Designing a minibinder against an MmcQ/YjbR family protein

This site asks a small helical binder to cover greasy side chains on a set of strands while also satisfying nearby histidines, lysines and arginines. The target is an MmcQ/YjbR family DNA-binding protein from Xanthomonadales. All structures and binding outcomes here are computed, and none is measured.

Target sequence: MIRTHALSLDAVTEEPHHTYSSFRVRGKIFVTIPPEETHLHVFVGEEDREQALALYAAFVEKLFWGSKVLGLRVDLAKATPAVIKALVDKAYDTRVRKDAGPKRMRTPR

Starting binder, 67 residues: SIPELERIIRTLERIMRDLHFHIIYLENNVPTEEGDREIAELERELNRVFREYQRYKREYDREKRQQ

Here is the predicted structure of the unmutated complex.
Amino acid sequence: MIRTHALSLDAVTEEPHHTYSSFRVRGKIFVTIPPEETHLHVFVGEEDREQALALYAAFVEKLFWGSKVLGLRVDLAKATPAVIKALVDKAYDTRVRKDAGPKRMRTPR
Amino acid sequence: SIPELERIIRTLERIMRDLHFHIIYLENNVPTEEGDREIAELERELNRVFREYQRYKREYDREKRQQ
């Protein structure tokens, strides 16, 4: 279900990142599945993160790297397919928005 | 030994998880040439650690079959 939905999104590929499964849009990661496959990691912006934590506290928590919050960690045993799809969509939109942003260092060709 | 192999594998998994998250952090928050260079360095390190992890996993699986 997760794989099918993510791959239905434009420009998405599934690629391993060592022990993780990763879903990427134009080569950039927006969702991963840790090797135990019990959880989903979604990389959303702060506003979407706070909203999801408020709405889905029973099965969504912050994903920490040290003191930093990278995104959300979702319990796949408890989350509904509809919520999983919604969070995958949010992560996709976040990544696409970041790639479309101005003020990136680029070398014109 | 199996307990020692388990400890080593857990340590390597922890290191790989940290590298994995570090790369994602840079990709999401540091979209610069310097960030990209750091990502490349971290990817090389993650590949090295992953090879060690695979080696110990094979040894662990072999030891478990002999148990």

The binder's first helix lies across the strands, and its second meets the target around H17, H18 and T19. Every swap is in the binder, and each design is built on and compared with the baseline, meaning the best design so far.

Design 1. E27Q is flagged as a step up in predicted affinity. On the first helix, E27 rests against target K28 and hydrogen bonds to the backbone of target I29. Glutamine keeps both contacts and also packs against I29. Its neutral amide can donate as well as accept hydrogen bonds, which may suit a strand backbone better than a carboxylate does. Q27 enters the baseline.

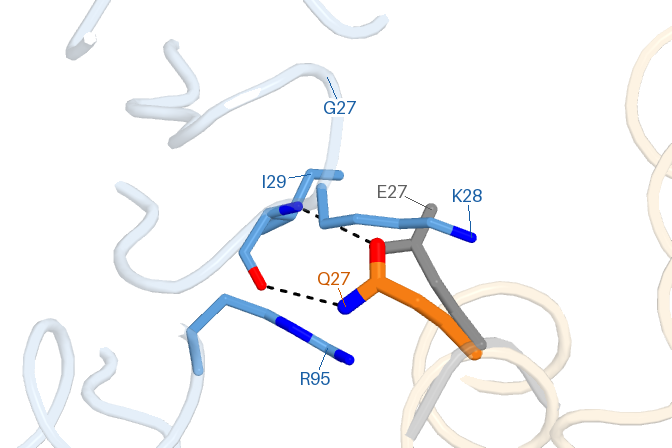
E27Q beside target K28, I29 and R95, with the old side chain in gray, the new one in orange and target residues in blue. Each close-up shows one of several predicted models, with close polar atoms joined by dashes; only those that persist from model to model count as bonds in the text.

Design 2. D18N with P31H gets an unfavorable call for predicted binding. Asparagine preserves the hydrogen bond from binder position 18 to target W65. In the binder's loop, P31 only grazes target K103, and histidine finds no lasting partner. The contacts explain little, though losing a charge or the stiffness of proline could matter. Neither swap is kept.

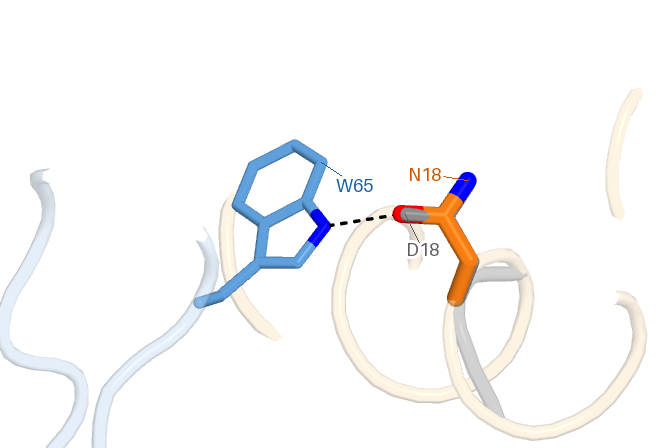
D18N next to target W65.

Design 3. M16R with L46P seems, in the model, to diminish affinity sharply. In the baseline, M16 on the first helix lies against target T19, and L46 on the second lies against target H18. The variant cannot be placed reliably on the target. Proline tends to break helices, making it a natural suspect, but arginine also brings charge to a packing position. Both are dropped.

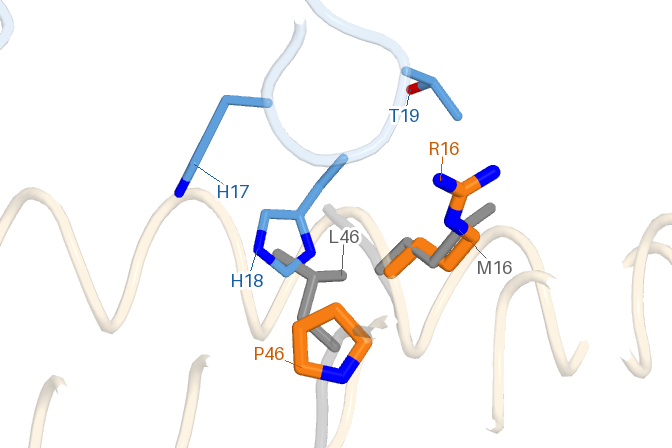
M16R and L46P near target H17, H18 and T19.

Design 4. After F21Y, I23M and L46M, the binder is predicted to hold on more loosely than the baseline. Y21 sits against target H41, L63, W65 and L70, as phenylalanine does. M23 turns a glancing touch on target H17 into packing, and M46 stays on target H18. However, binder F50 loses target T19. That loss, or a hydroxyl in a largely greasy patch, might outweigh the added packing. The baseline stands.

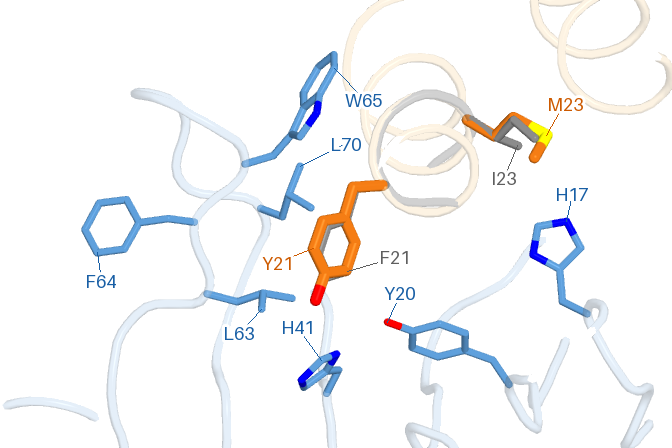
F21Y and I23M among target H17, H41, L63, W65 and L70.

Design 5. With Y25Q and Q27Y, the modelled association is far weaker than in the baseline. Binder Y25 normally spreads its ring over target W65, K68 and L70, while Q27 bonds to the target's I29 backbone. The swaps remove a broad packing surface at one position and a slim amide at the other. No trustworthy bound arrangement emerges, and both are discarded.

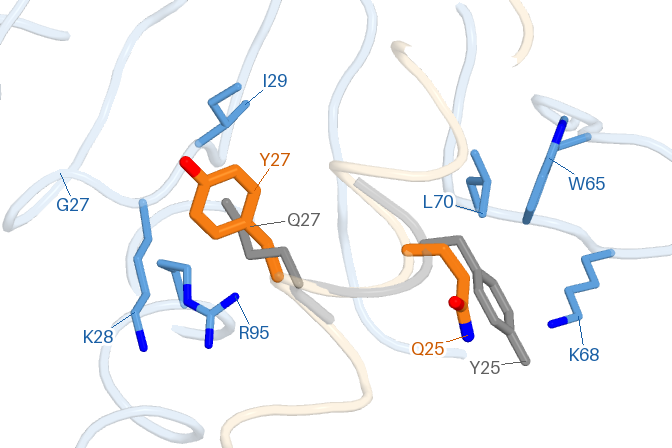
Y25Q and Q27Y with target K28, I29, W65, K68 and L70.

Design 6. For V30M with N47D, the computed verdict is neutral. Binder loop position 30 has no persistent target contact with either side chain. On the second helix, aspartate keeps the hydrogen bond that N47 makes to target H18, plausibly because both can accept one from histidine. The baseline is unchanged.

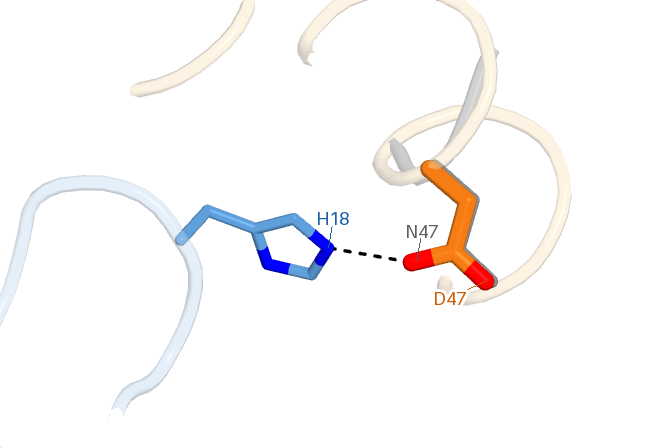
N47D beside target H18.

Design 7. H22F, I24E and F50L together are flagged as a large drop in predicted affinity. In the baseline, H22 leans on target W65, I24 nestles against target I29 and F43, and F50 covers target H18 and T19. The variant's placement is too uncertain to read new contacts. Forcing a carboxylate against hydrophobic side chains is a likely cost, although I24E is not tested alone. None is retained.

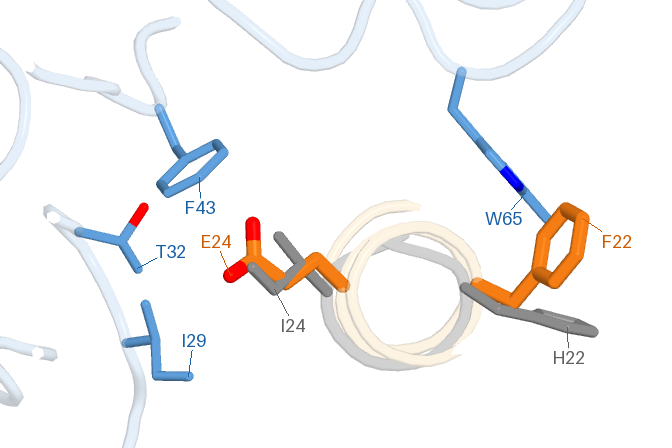
I24E and H22F, overlaid on the baseline's pose, with target I29, T32, F43 and W65.

Design 8. The call on H20T with L46E is unfavorable for modelled binding. Threonine keeps binder H20's hydrogen bond and packing with target H17, but no longer reaches target Y20 or T32. E46 stays against target H18 and bonds to target H17, while binder E43 loses its own bond to that histidine. Binder N28 gains packing on target K98. Overall, the design appears to trade one hydrogen bond for another while giving up the ring's coverage, and it is set aside.

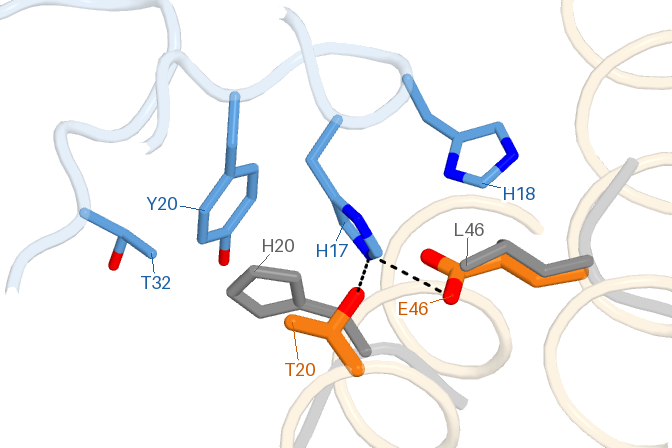
H20T and L46E around target H17, H18, Y20 and T32.

Design 9. F21A with E43Q appears to cut predicted affinity severely. Alanine strips away the ring that lies among target H41, L63, W65 and L70, and glutamine neutralizes the second-helix carboxylate that bonds to target H17. The model settles on no dependable complex. The missing ring looks like the larger disruption, but the effects cannot be separated. Neither swap carries forward.

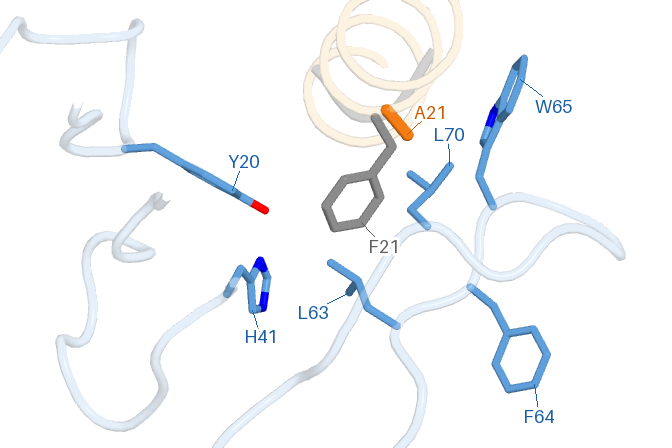
F21A facing target H41, L63, W65 and L70.

Design 10. After E43K, the binder's predicted grip is looser than the baseline's. Lysine cannot accept a hydrogen bond as glutamate can, and the bond to target H17 disappears. Its positive charge also lands close to target R24, and binder F50 comes off target T19. A lost bond plus repulsion is a reasonable explanation, and E43 stays.

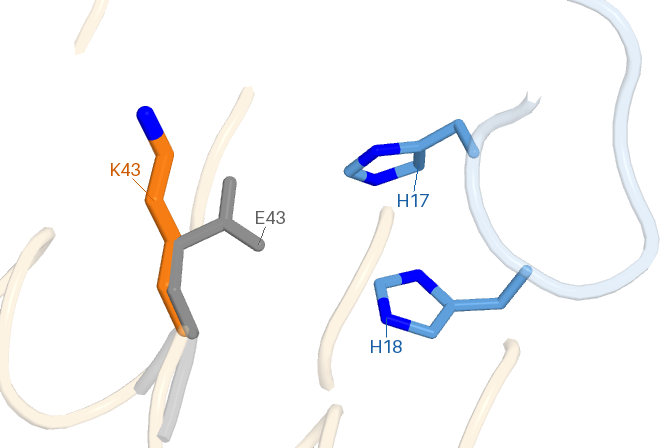
E43K near target H17 and H18.

Design 11. In the Q27Y variant, computed binding is much weaker than in the baseline. Tyrosine still contacts target K28 and I29, but the hydrogen bond to the I29 backbone is gone, and binder I24 loses its packing on I29 too. The bulky ring probably keeps the helix from seating properly. This swap alone could account for a large drop in design 5, leaving the cost of Y25Q unknown. Q27 remains.

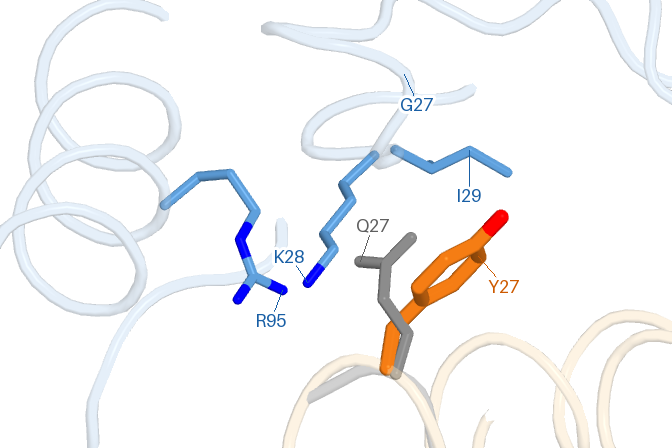
Q27Y alongside target K28, I29 and R95.

Design 12. Looking at H22M with Q27L, the predicted verdict is strongly unfavorable. Methionine maintains binder position 22's contact with target W65. Leucine touches target I29 but gives up target K28 and cannot make the backbone hydrogen bond, while binder H20 loses target T32. The pattern echoes Q27Y and suggests that packing cannot replace that bond, though H22M may contribute. Both swaps are left behind.

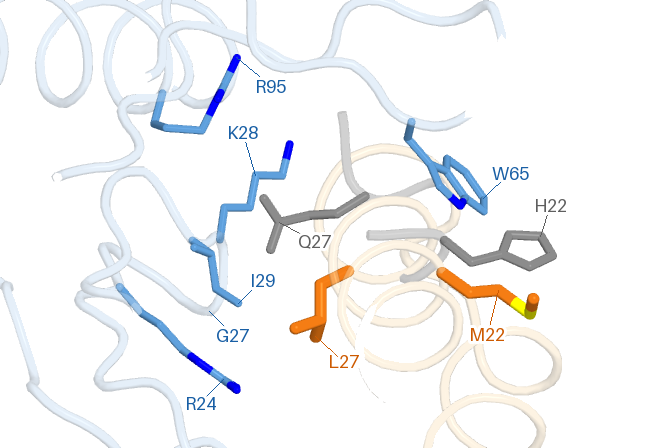
Q27L and H22M with target K28, I29 and W65.

Design 13. F21Y with N28Q is flagged as down in predicted affinity. Y21 again keeps phenylalanine's partners. At the end of the first helix, the longer Q28 exchanges asparagine's hydrogen bond to target R95 for one to the target's L70 backbone, while its own backbone still bonds to target K98. Both designs containing F21Y fall behind, which casts suspicion on the hydroxyl without isolating it. The baseline holds.

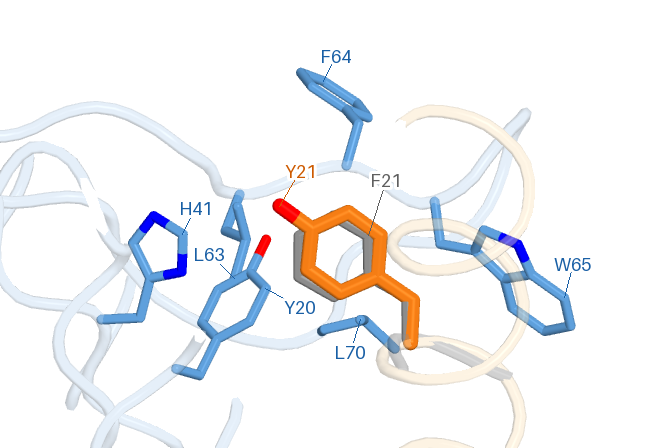
F21Y amid target H41, L63, W65 and L70.

Design 14. N28H, L46N and N47D together receive a favorable call for predicted binding. Binder H28 gives up the bond to target R95, but packs against target F43 and K98 and keeps its backbone bond to K98. N46 adds a hydrogen bond to target H18 while staying packed against it, and D47 retains its bond there. Since N47D is part of a neutral pair in design 6, the new ring packing or the extra hydrogen bond is the likelier source of the gain. All three join the baseline.

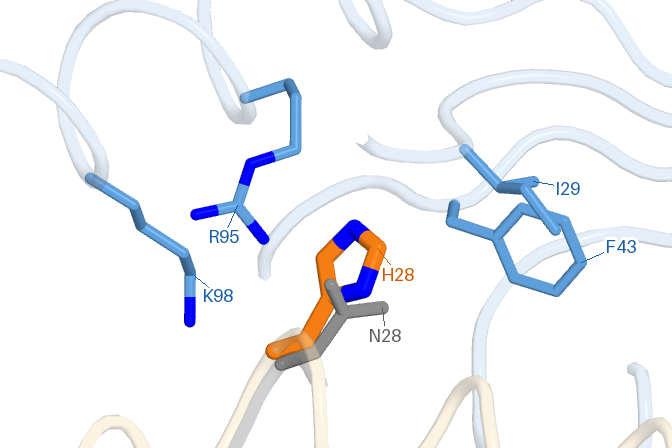
N28H among target I29, F43, R95 and K98.

Design 15. E63A seems to leave predicted affinity intact. This position lies near the far end of the binder's second helix, where neither glutamate nor alanine engages the target steadily. With no contact to gain or lose, a flat result is unsurprising, and the swap is not adopted here.

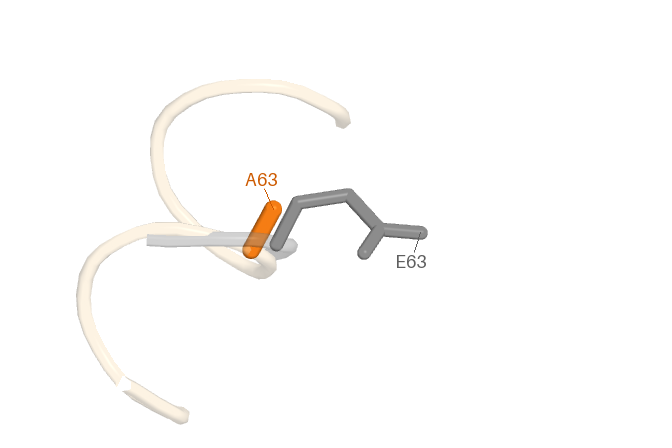
E63A, with no target residue close enough to draw.

Design 16. After R17Q, H20Q and P31S, the binder is expected to hold on far more loosely than the baseline. Q17 gains a hydrogen bond to target Y20, which arginine only brushes. Q20 keeps target H17 and Y20 but loses target T32, and the loop's slight touch shifts from target K103 to R104. Elsewhere, binder M16, F21 and Q27 lose packing on target T19, H41 and I29, respectively. The first helix appears to sit less well overall, and all three swaps are dropped.

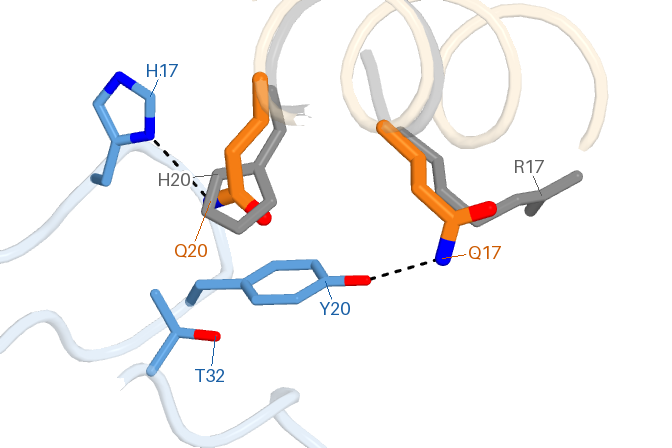
H20Q and R17Q near target H17, Y20 and T32.

Design 17. In the M16W variant, the modelled interaction is far weaker than in the baseline. Tryptophan packs on target H18 and Y20 instead of T19. Binder H20 loses target T32 and binder F50 loses target T19, although binder D36 gains a salt bridge to target K28. The rigid indole probably displaces neighbors that flexible methionine accommodates, and the salt bridge does not compensate. M16 stays.

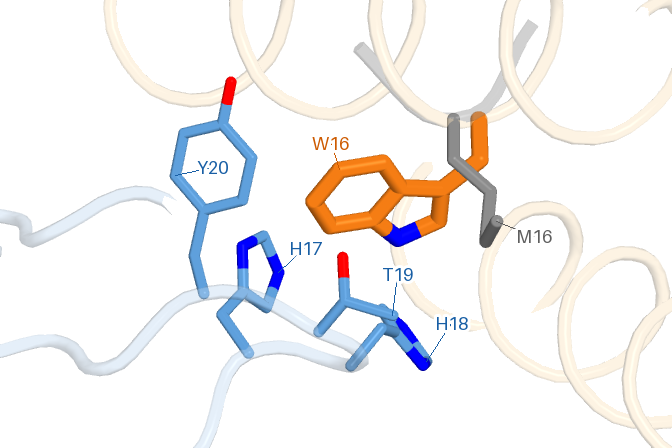
M16W beside target H17, H18, T19 and Y20.

Design 18. For L19K with E63A, the computed verdict is favorable. Neither binder position makes a sustained target contact before or after. E63A alone is neutral on this same baseline, pointing to L19K on the first helix, alone or in combination. The contacts do not explain the gain, though lysine may suit that spot on the helix better than leucine. Both swaps are kept.

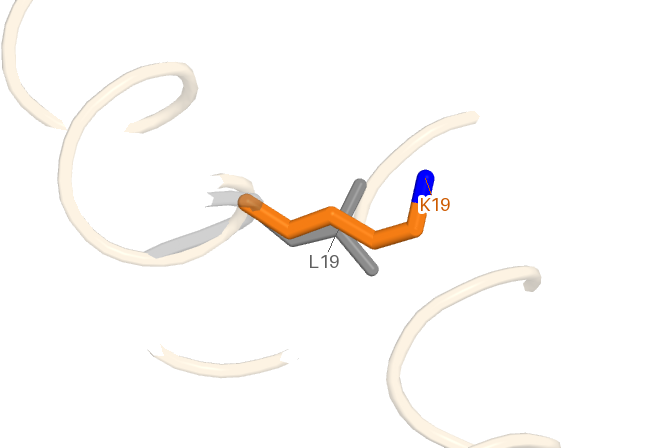
L19K, with no target residue near enough to show.

Design 18 is the overall best, with far better predicted binding than the start and a confidently modelled interface. It carries L19K, E27Q, N28H, L46N, N47D and E63A.

Final binder: SIPELERIIRTLERIMRDKHFHIIYLQHNVPTEEGDREIAELERENDRVFREYQRYKREYDRAKRQQ

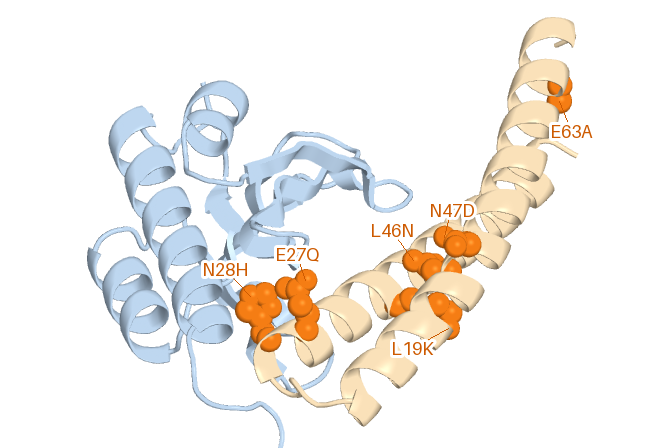
The whole final complex, with the target in pale blue, the binder in pale orange and side chains that differ from the start as orange spheres.

The predictions favor a first helix with a hydrophobic and aromatic face. Binder F21 lies among target H41, L63, W65 and L70, I24 meets target I29 and F43, and Y25 covers target W65, K68 and L70. Binder H20 spans target H17, Y20 and T32. These positions are only changed alongside others, so their individual importance is inferred. The clearest preferences are glutamine at binder position 27, bonding to the target's I29 backbone, and methionine over tryptophan at 16. Histidine at 28, packed against target F43 and K98, belongs to a favored combination.

On the second helix, the predictions favor hydrogen-bonding side chains facing the target's histidines: E43 toward H17, and N46 and D47 toward H18, with binder F50 and Y53 covering target T19. They disfavor bulky rings at binder positions 16 and 27 and a positive charge at 43. More tentatively, they also argue against a shrunken side chain at 20 or 21, a hydroxyl at 21, a charge at 24 and proline within the helix.